The difficulty with this site is that it asks for two kinds of chemistry at once. Much of the surface is strand, lined with aromatic side chains that want greasy, well-shaped partners. Around it sit basic and acidic groups close enough together that a charge placed to please one can trouble another. A binder has to fill the greasy part without burying an unpaired charge there, and still answer the charges at the edge.

The target was an immunoglobulin V-set domain-containing protein from the fish Sparus aurata, and the sequence below may be only one domain of it. The binder was a nanobody. All structures and binding outcomes here were computed, and none was measured. Residue numbers simply count along each chain, not by an antibody scheme.

Target sequence: LTALIHELFLPLGVGCEELSPDKNEESSLEDSTVTLSYTYSKQADSNDHFFWYQQYPGKPPEFLLYISGLNVTRPAESLKSDTKFSTKLSEEKRGVILQISSAAVTDSVVYYCAVSDFNSHDTENQIR

Starting nanobody: QVQLQESGGGLVQPGGSLRLSCAASGSTFRGNGVGWYRQAPGKQREPVAISLEEDNTAYAEPVKGRFTISRDNAQNKVYLQMNSLKPEDTAVYYCWLLNFRSATDSWGQGTQVTVSS

The two are predicted to dock like this:
């Protein structure tokens, strides 16, 4: 039996108070499907953009997957043919979910979900 | 530094068509998200069309079936074909580029579209 431990942190520098991880850590058996989830402070809409990152110790975070508030997804280029990671919005679009299939010890690293509504800080600077 | 420049806006009658273009310098559309947002007077800026890849697009409900986003990655341009225009489509339209790796974006200066009889 191999336990899989993940830490979920709040977003890096954008929309910071709007996501709460449902758990700070998750454990699982090897070869199972692991589900990591965040609760969003509101119902996701067309202005919301969610990003999943993975970070190995001593390394910078790397982009895994994008999902919009319209439930449209895009994996990182290196993962386009890979089915290991998937993401979806939860029921009523109040949560964001990452699924890790066929979990392995090497998946026992830190995962981040970030959210951004790119309108909030520069709207006046973008008009005109 | 990324700079986006829109063109193709103007005045058009209801039922008419326009094609907006966006050119980028300092970055490429290939490998990045692209989109069009609009802002009508007195309203918040809202997404109109987003292209995550050439065949991976999403549209706001009011424009589905009327607007088409496309890209020419080789010429580093993005387009919005706007058909069957309505007065409700009157807004400043902004080109948008999203870098998935850094979760950062860039905006154009905007181009005015006015639909009026």
């Amino acid at each position: 039996l191999t336990a899989l431990i993940h830490e979920l942190f709040l977003p890096l520098g954008v929309g910071c108070e709007e996501l709460s991880p449902d758990k700070n850590e998750e454990s699982s058996l090897e070869d199972s499907t692991v589900t990591l989830s965040y609760t969003y402070s509101k119902q996701a809409d067309s202005n919301d953009h969610f990003f999943w990152y993975q970070q190995y110790p001593g390394k910078p975070p790397e982009f895994l997957l994008y999902i919009s508030g319209l439930n449209v997804t895009r994996p990182a280029e290196s993962l386009k043919s890979d089915t290991k990671f998937s993401t979806k919005l939860s029921e009523e679009k109040r949560g964001v979910i990452l699924q890790i299939s066929s979990a392995a010890v090497t998946d026992s690293v830190v995962y981040y979900c970030a959210v951004s509504d790119f309108n909030s800080h520069d709207t006046e600077n973008q008009i005109r | 530094q990324v700079q986006l420049q829109e063109s193709g806006g103007g005045l058009v009658q209801p039922g008419g068509s326009l094609r907006l273009s966006c050119a980028a310098s300092g970055s490429t559309f290939r490998g990045n998200g692209v989109g069009w947002y609009r802002q009508a007077p007195g309203k918040q800026r809202e997404p109109v069309a987003i292209s995550l890849e050439e065949d991976n697009t999403a549209y706001a409900e009011p424009v589905k079936g009327r607007f088409t986003i496309s890209r020419d990655n080789a010429q580093n341009k993005v387009y919005l074909q706007m058909n069957s225009l309505k007065p409700e489509d009157t807004a400043v339209y902004y080109c948008w580029l999203l870098n998935f790796r850094s979760a950062t974006d860039s905006w154009g200066q905007g181009t005015q579209v006015t639909v009026s009889s």

In the starting model, the binder's CDR3 covered the aromatic patch: W96 met the target's H49 and F118, L98 sat against F51, Y66 and F118, and F100 lay on F63, Y66 and R74. In CDR2, L52 covered Y66, V72 and R74, while E53 paired its charge with R74 and K80. This nanobody was the first baseline.

## F100D

This change replaced the large aromatic ring of F100, in CDR3, with a short, charged acid. The old side chain lay against the target's F63, Y66 and R74, and the residue's backbone hydrogen-bonded to Y53.

The mutant was predicted to bind far worse, so the baseline stayed as it was. The model gave no trustworthy placement for D100, so there are no new contacts to read. A likely reason is that a negative charge is a poor substitute for a ring among F63 and Y66, even with R74 nearby.

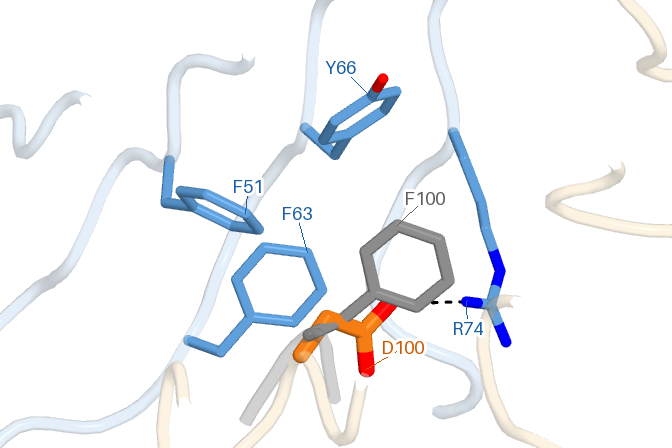
Close-up of F100D with target residues F51, F63, Y66 and R74; the old side chain is gray, the new one orange and the target's residues blue. Each close-up shows one of several predicted models, with close polar atoms joined by dashes; only those that persist from model to model count as bonds in the text.

## W96V with R101L

Two CDR3 changes came together. W96 rested on the target's H49 and F118, while R101 only grazed Y53 and F63. V96 is much smaller than W, and L101 swaps a positive charge for a greasy side chain.

The pair was predicted to be harmless, with binding about level with the baseline, which was kept. V96 held on to F118 but lost H49, and the backbone of L101 gained a hydrogen bond to Y53. Elsewhere, the binder's Y37 and R45 picked up contacts around S46 and F118, while G31 lost its backbone hydrogen bond to R74 and L52 lost V72. Gains and losses may have cancelled, but the two changes can't be judged separately.

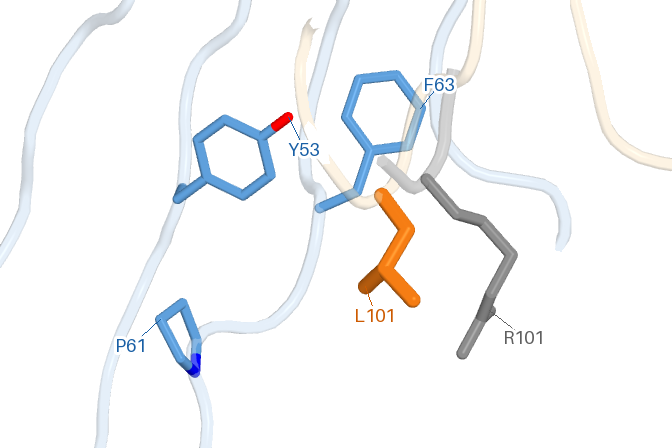
Close-up of R101L with target residues Y53, P61 and F63.

## A103S

A103, also in CDR3, placed its small methyl group against the target's F51. Serine is nearly the same size but adds a hydroxyl.

This mutant was predicted to bind worse, and the baseline did not change. S103 still touched F51 and even gained a hydrogen bond to Y53, so the contacts don't explain the drop. An extra hydrogen bond in a model is no guarantee of a better prediction.

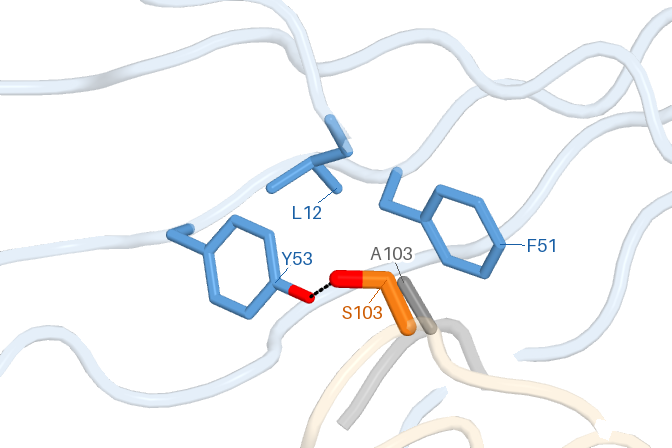
Close-up of A103S with target residues L12, F51 and Y53.

## A103K

The same alanine, still resting on the target's F51, was next exchanged for lysine, which is long and positively charged.

The change was predicted to be very harmful, and the baseline was retained. No reliable position emerged for K103. The likely problem is size and charge together: the spot held a methyl group beside an aromatic ring, and lysine brings a long chain with a charge that needs a partner or water.

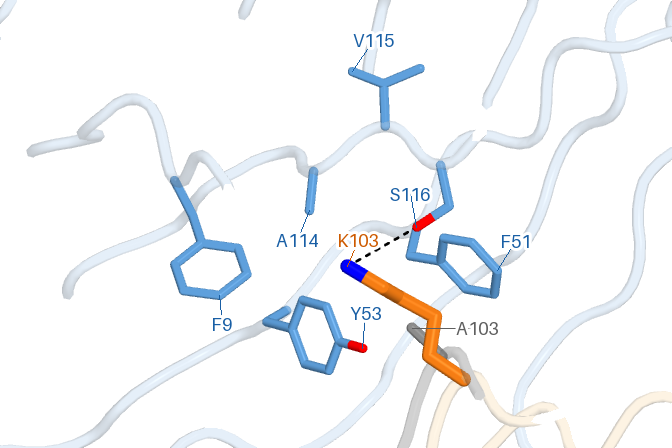
Close-up of A103K with target residues F9, F51, Y53, A114, V115 and S116.

## L52W

L52, in CDR2, covered the target's Y66, V72 and R74, and its backbone hydrogen-bonded to R74. Tryptophan kept the greasy character but added a great deal of bulk.

It was predicted to bind worse than the baseline, which carried on unchanged. W52 touched the same three residues, but its backbone hydrogen bond to R74 was gone, and so was the bond from the binder's N56 to the backbone of T73. Perhaps the larger ring system disturbed the loop enough to cost those polar contacts.

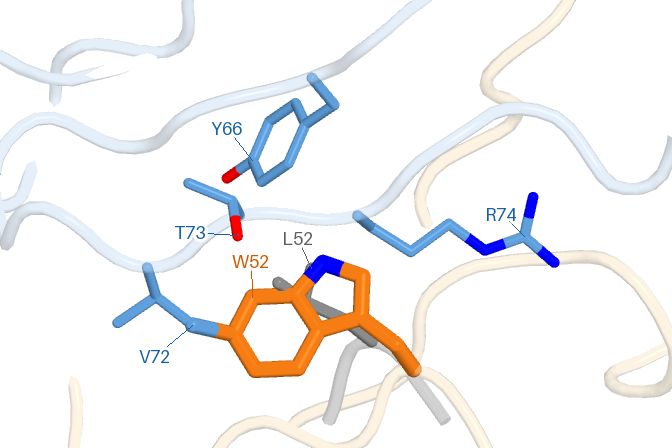
Close-up of L52W with target residues Y66, V72, T73 and R74.

## L52I with Y59L

Here L52, with the same contacts as before, became isoleucine, a side chain of equal size but different branching. Alongside it, Y59, a CDR2 residue with no steady target contact, became leucine.

Together they were predicted to be harmful, and neither was carried forward. I52 kept Y66, R74 and the backbone hydrogen bond but lost V72. L59 still had no steady contact, and the framework residue P47 came away from the target's S46. The poorer cover of V72 may have mattered, though the pair leaves open which change was to blame.

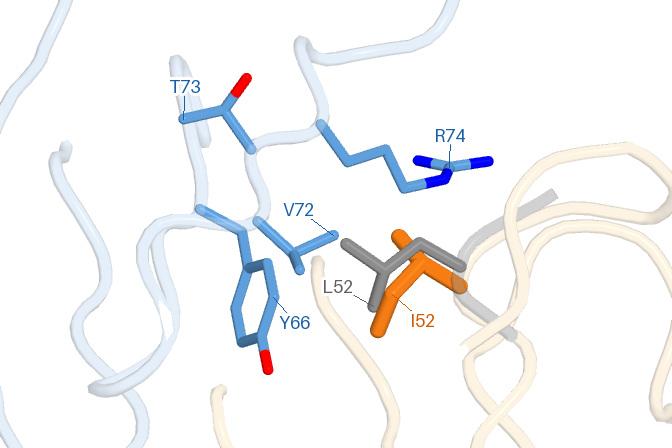
Close-up of L52I with target residues Y66, V72, T73 and R74.

## F100L

This mutant returned to F100 and its contacts with the target's F63, Y66 and R74, keeping the position greasy but removing the aromatic ring.

The prediction was again far worse than the baseline, which stayed in place. L100 had no dependable pose either. Since leucine is hydrophobic, greasiness alone seems not to be enough here; the breadth of the flat ring probably matters too.

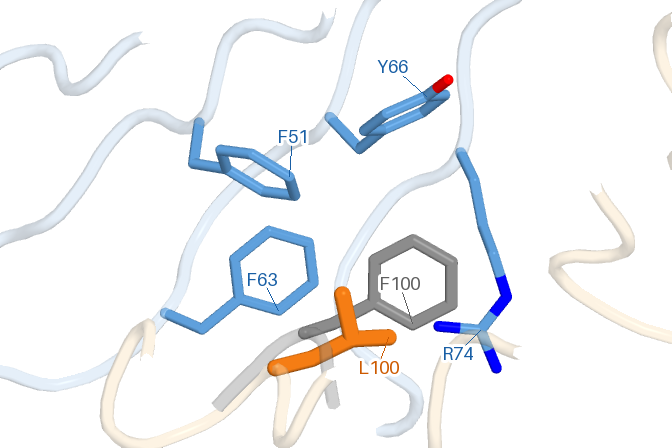
Close-up of F100L with target residues F51, F63, Y66 and R74.

## I50M

I50 sits at the start of CDR2 and made only slight contact with the target's H49. Methionine is longer and more flexible, but still uncharged.

Predicted binding was essentially unchanged, so the baseline was not replaced. M50 reached H49 more fully, yet that gave no visible benefit. One fuller contact at the margin may simply count for little.

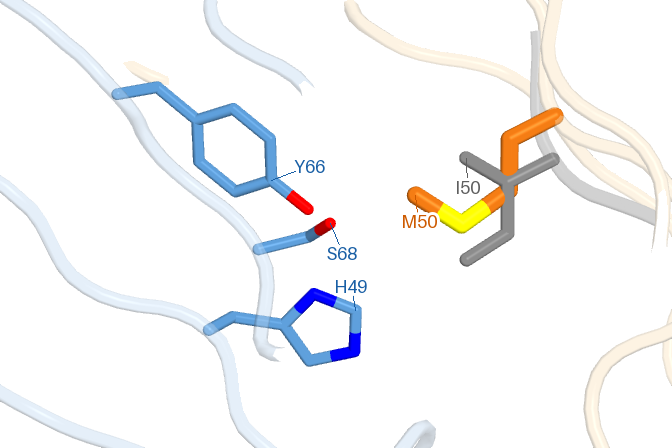
Close-up of I50M with target residues H49, Y66 and S68.

## L52Y with F100I

This mutant altered both greasy anchors described above: L52, on the target's Y66, V72 and R74, became tyrosine, and F100, on F63, Y66 and R74, became isoleucine.

It was predicted to bind far worse, and the baseline held. Neither new residue could be placed with confidence. Losing the ring at 100 could be enough to account for this, given what F100L did, but the pair doesn't show how much Y52 contributed.

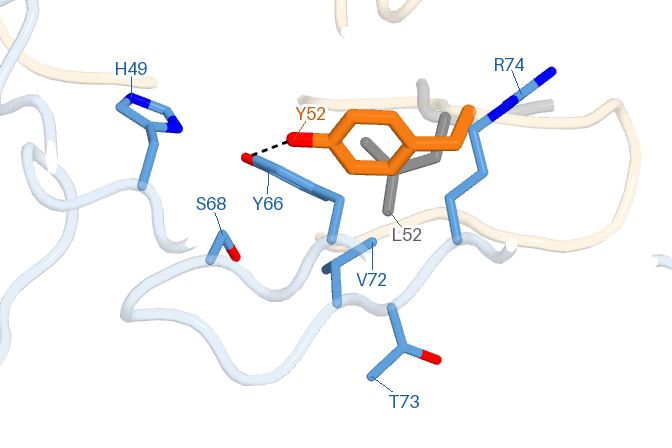
Close-up of L52Y with target residues H49, Y66, S68, V72, T73 and R74.

## S102N with D105S

Both changes fell late in CDR3. S102 lightly touched the target's Y53, and D105 lay against F118. Asparagine is a somewhat larger polar residue than serine, while S105 removes a negative charge.

The pair was predicted to bind better, and both changes went into the new baseline. The listed contacts at these positions were the same as before, so they don't explain the gain. Removing a charge from beside an aromatic ring is one plausible contribution, but the changes were not tested apart.

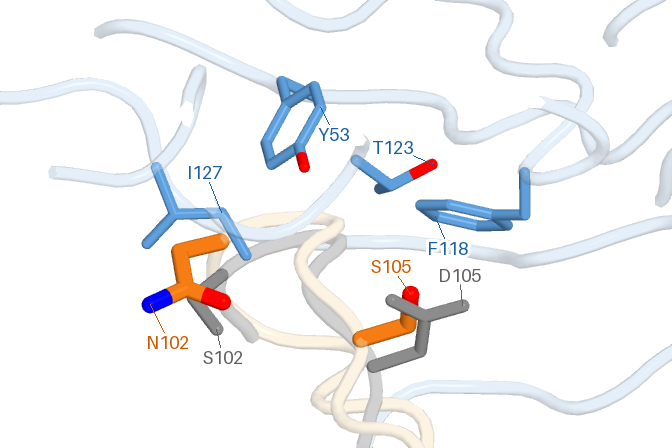
Close-up of D105S and S102N with target residues Y53, F118, T123 and I127.

## E53D

In the updated baseline, the CDR2 residue E53 touched the target's R74 and K80 and formed salt bridges with both, but it also sat near E77, another negative charge. Aspartate carries the same charge on a shorter side chain.

This was predicted to be helpful, and D53 joined the baseline. D53 touched R74 and kept the salt bridge with K80, but the one with R74 was lost, as was the hydrogen bond from N56 to the backbone of T73. It was no longer close to E77, so eased repulsion might have outweighed those losses.

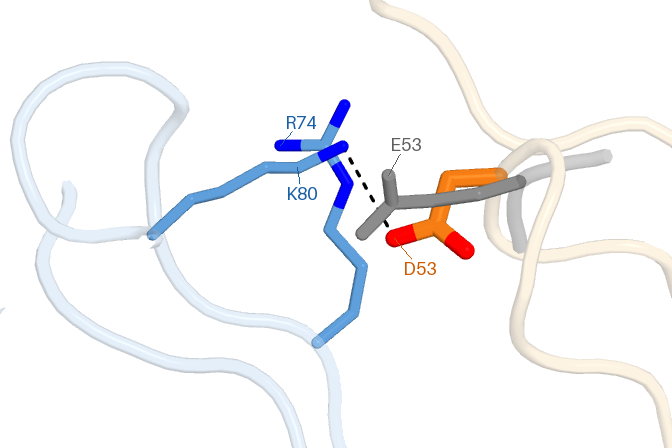
Close-up of E53D with target residues R74 and K80.

## R101I

R101, in CDR3, still only skimmed the target's Y53 and F63. Isoleucine removed its positive charge and shortened it.

The change was predicted to be harmless, and the baseline kept its arginine. I101 made the same light contacts. Nearby, the binder's A103 gained I127 but lost its backbone hydrogen bond to Y53, and F100 lost F51. With so little contact at 101 either way, a small effect is unsurprising.

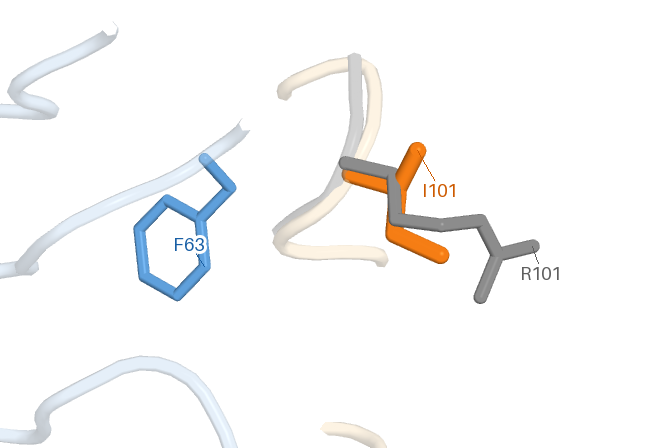
Close-up of R101I with target residue F63.

## L98I

L98 sat in the middle of CDR3's greasy surface, against the target's F51, Y66 and F118. Isoleucine has the same size and polarity, with its branch closer to the backbone.

Even so, this mutant was predicted to bind far worse, and it was not adopted. I98 touched H49 and F51 but lost both Y66 and F118. The inference is that shape, not just greasiness, matters at this position.

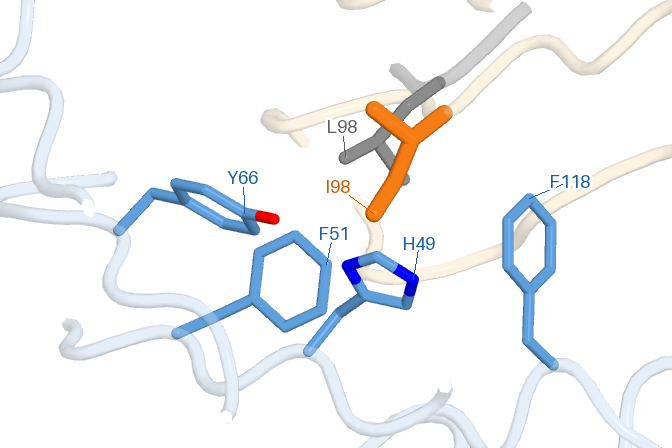
Close-up of L98I with target residues H49, F51, Y66 and F118.

## L98D

At the same position, with the same three aromatic neighbors on the target, leucine was replaced by a short, negatively charged acid.

The predicted loss was large once more, leaving the baseline as it was. D98 had no pose worth interpreting. A charge among F51, Y66 and F118 would probably have had to give up water without gaining a partner.

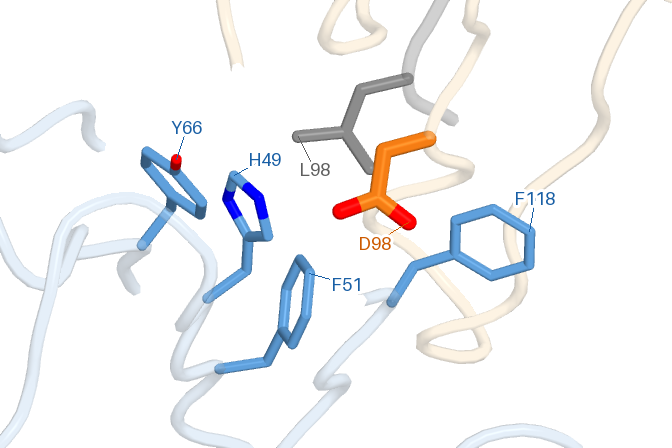
Close-up of L98D with target residues H49, F51, Y66 and F118.

## A58L

A58, toward the end of CDR2, just brushed the target's V72. Leucine offered a larger greasy side chain at the same spot.

It was predicted to bind better, and L58 entered the baseline. The new side chain covered both L70 and V72, a sensible match of greasy with greasy. D53 was again close to E77 in this model, so escaping that repulsion can be only a tentative explanation for the E53D result.

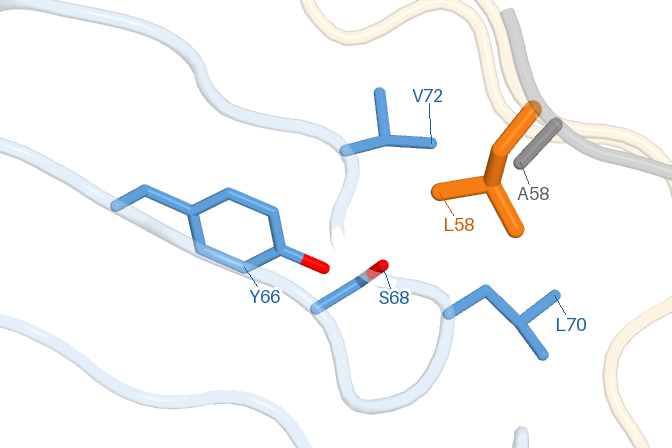
Close-up of A58L with target residues Y66, S68, L70 and V72.

## A103S, on the updated baseline

This repeated an earlier change in a different background. A103 now touched the target's F51 and also made a backbone hydrogen bond to Y53.

This time the mutant was predicted to bind about as well as the baseline, which kept its alanine. S103 preserved both contacts. The hydroxyl brought no clear benefit in either background, and the contacts don't show why its cost differed.

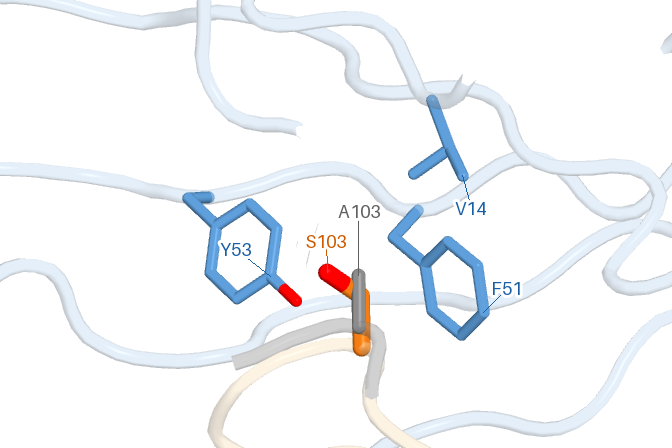
Close-up of A103S with target residues V14, F51 and Y53.

## The final design

The best design carried S102N, D105S, E53D and A58L, and was predicted to bind far better than the starting nanobody. Its modelled interface was confident. D53 formed salt bridges with the target's R74 and K80, L58 covered L70 and V72, and S105 hydrogen-bonded to N125.

Final sequence: QVQLQESGGGLVQPGGSLRLSCAASGSTFRGNGVGWYRQAPGKQREPVAISLDEDNTLYAEPVKGRFTISRDNAQNKVYLQMNSLKPEDTAVYYCWLLNFRNATSSWGQGTQVTVSS

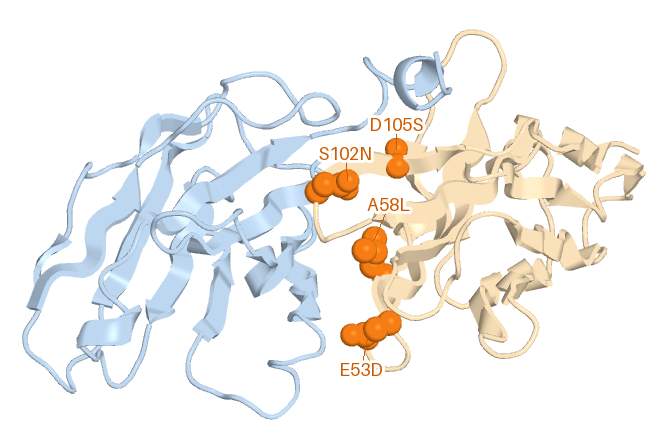
The whole final complex, with the target pale blue, the binder pale orange, and the side chains that differ from the start shown as orange spheres.

## What this target wants from a binder

The predictions favored a greasy CDR3 core. Position 98 called for leucine, as both isoleucine and aspartate were far worse. Position 100 called for phenylalanine: aspartate and leucine each failed badly alone, and isoleucine did so alongside L52Y. In CDR2, leucine was the best residue tried at 52, though only tryptophan was tested there by itself, and leucine improved on alanine at 58, next to the target's L70 and V72.

At the edge, position 53 favored a short acid facing R74 and K80, with E77 close by as a reason for care. Position 103 favored something small: lysine was very harmful, and serine ranged from harmful to harmless. N102 and S105 helped as a pair, with the credit unassigned. Positions 50 and 101 tolerated greasy replacements without gain, while W96V was tested only together with R101L.

What to avoid, on these predictions, is charge in the aromatic patch, bulk at 103, and the assumption that one greasy side chain can stand in for another.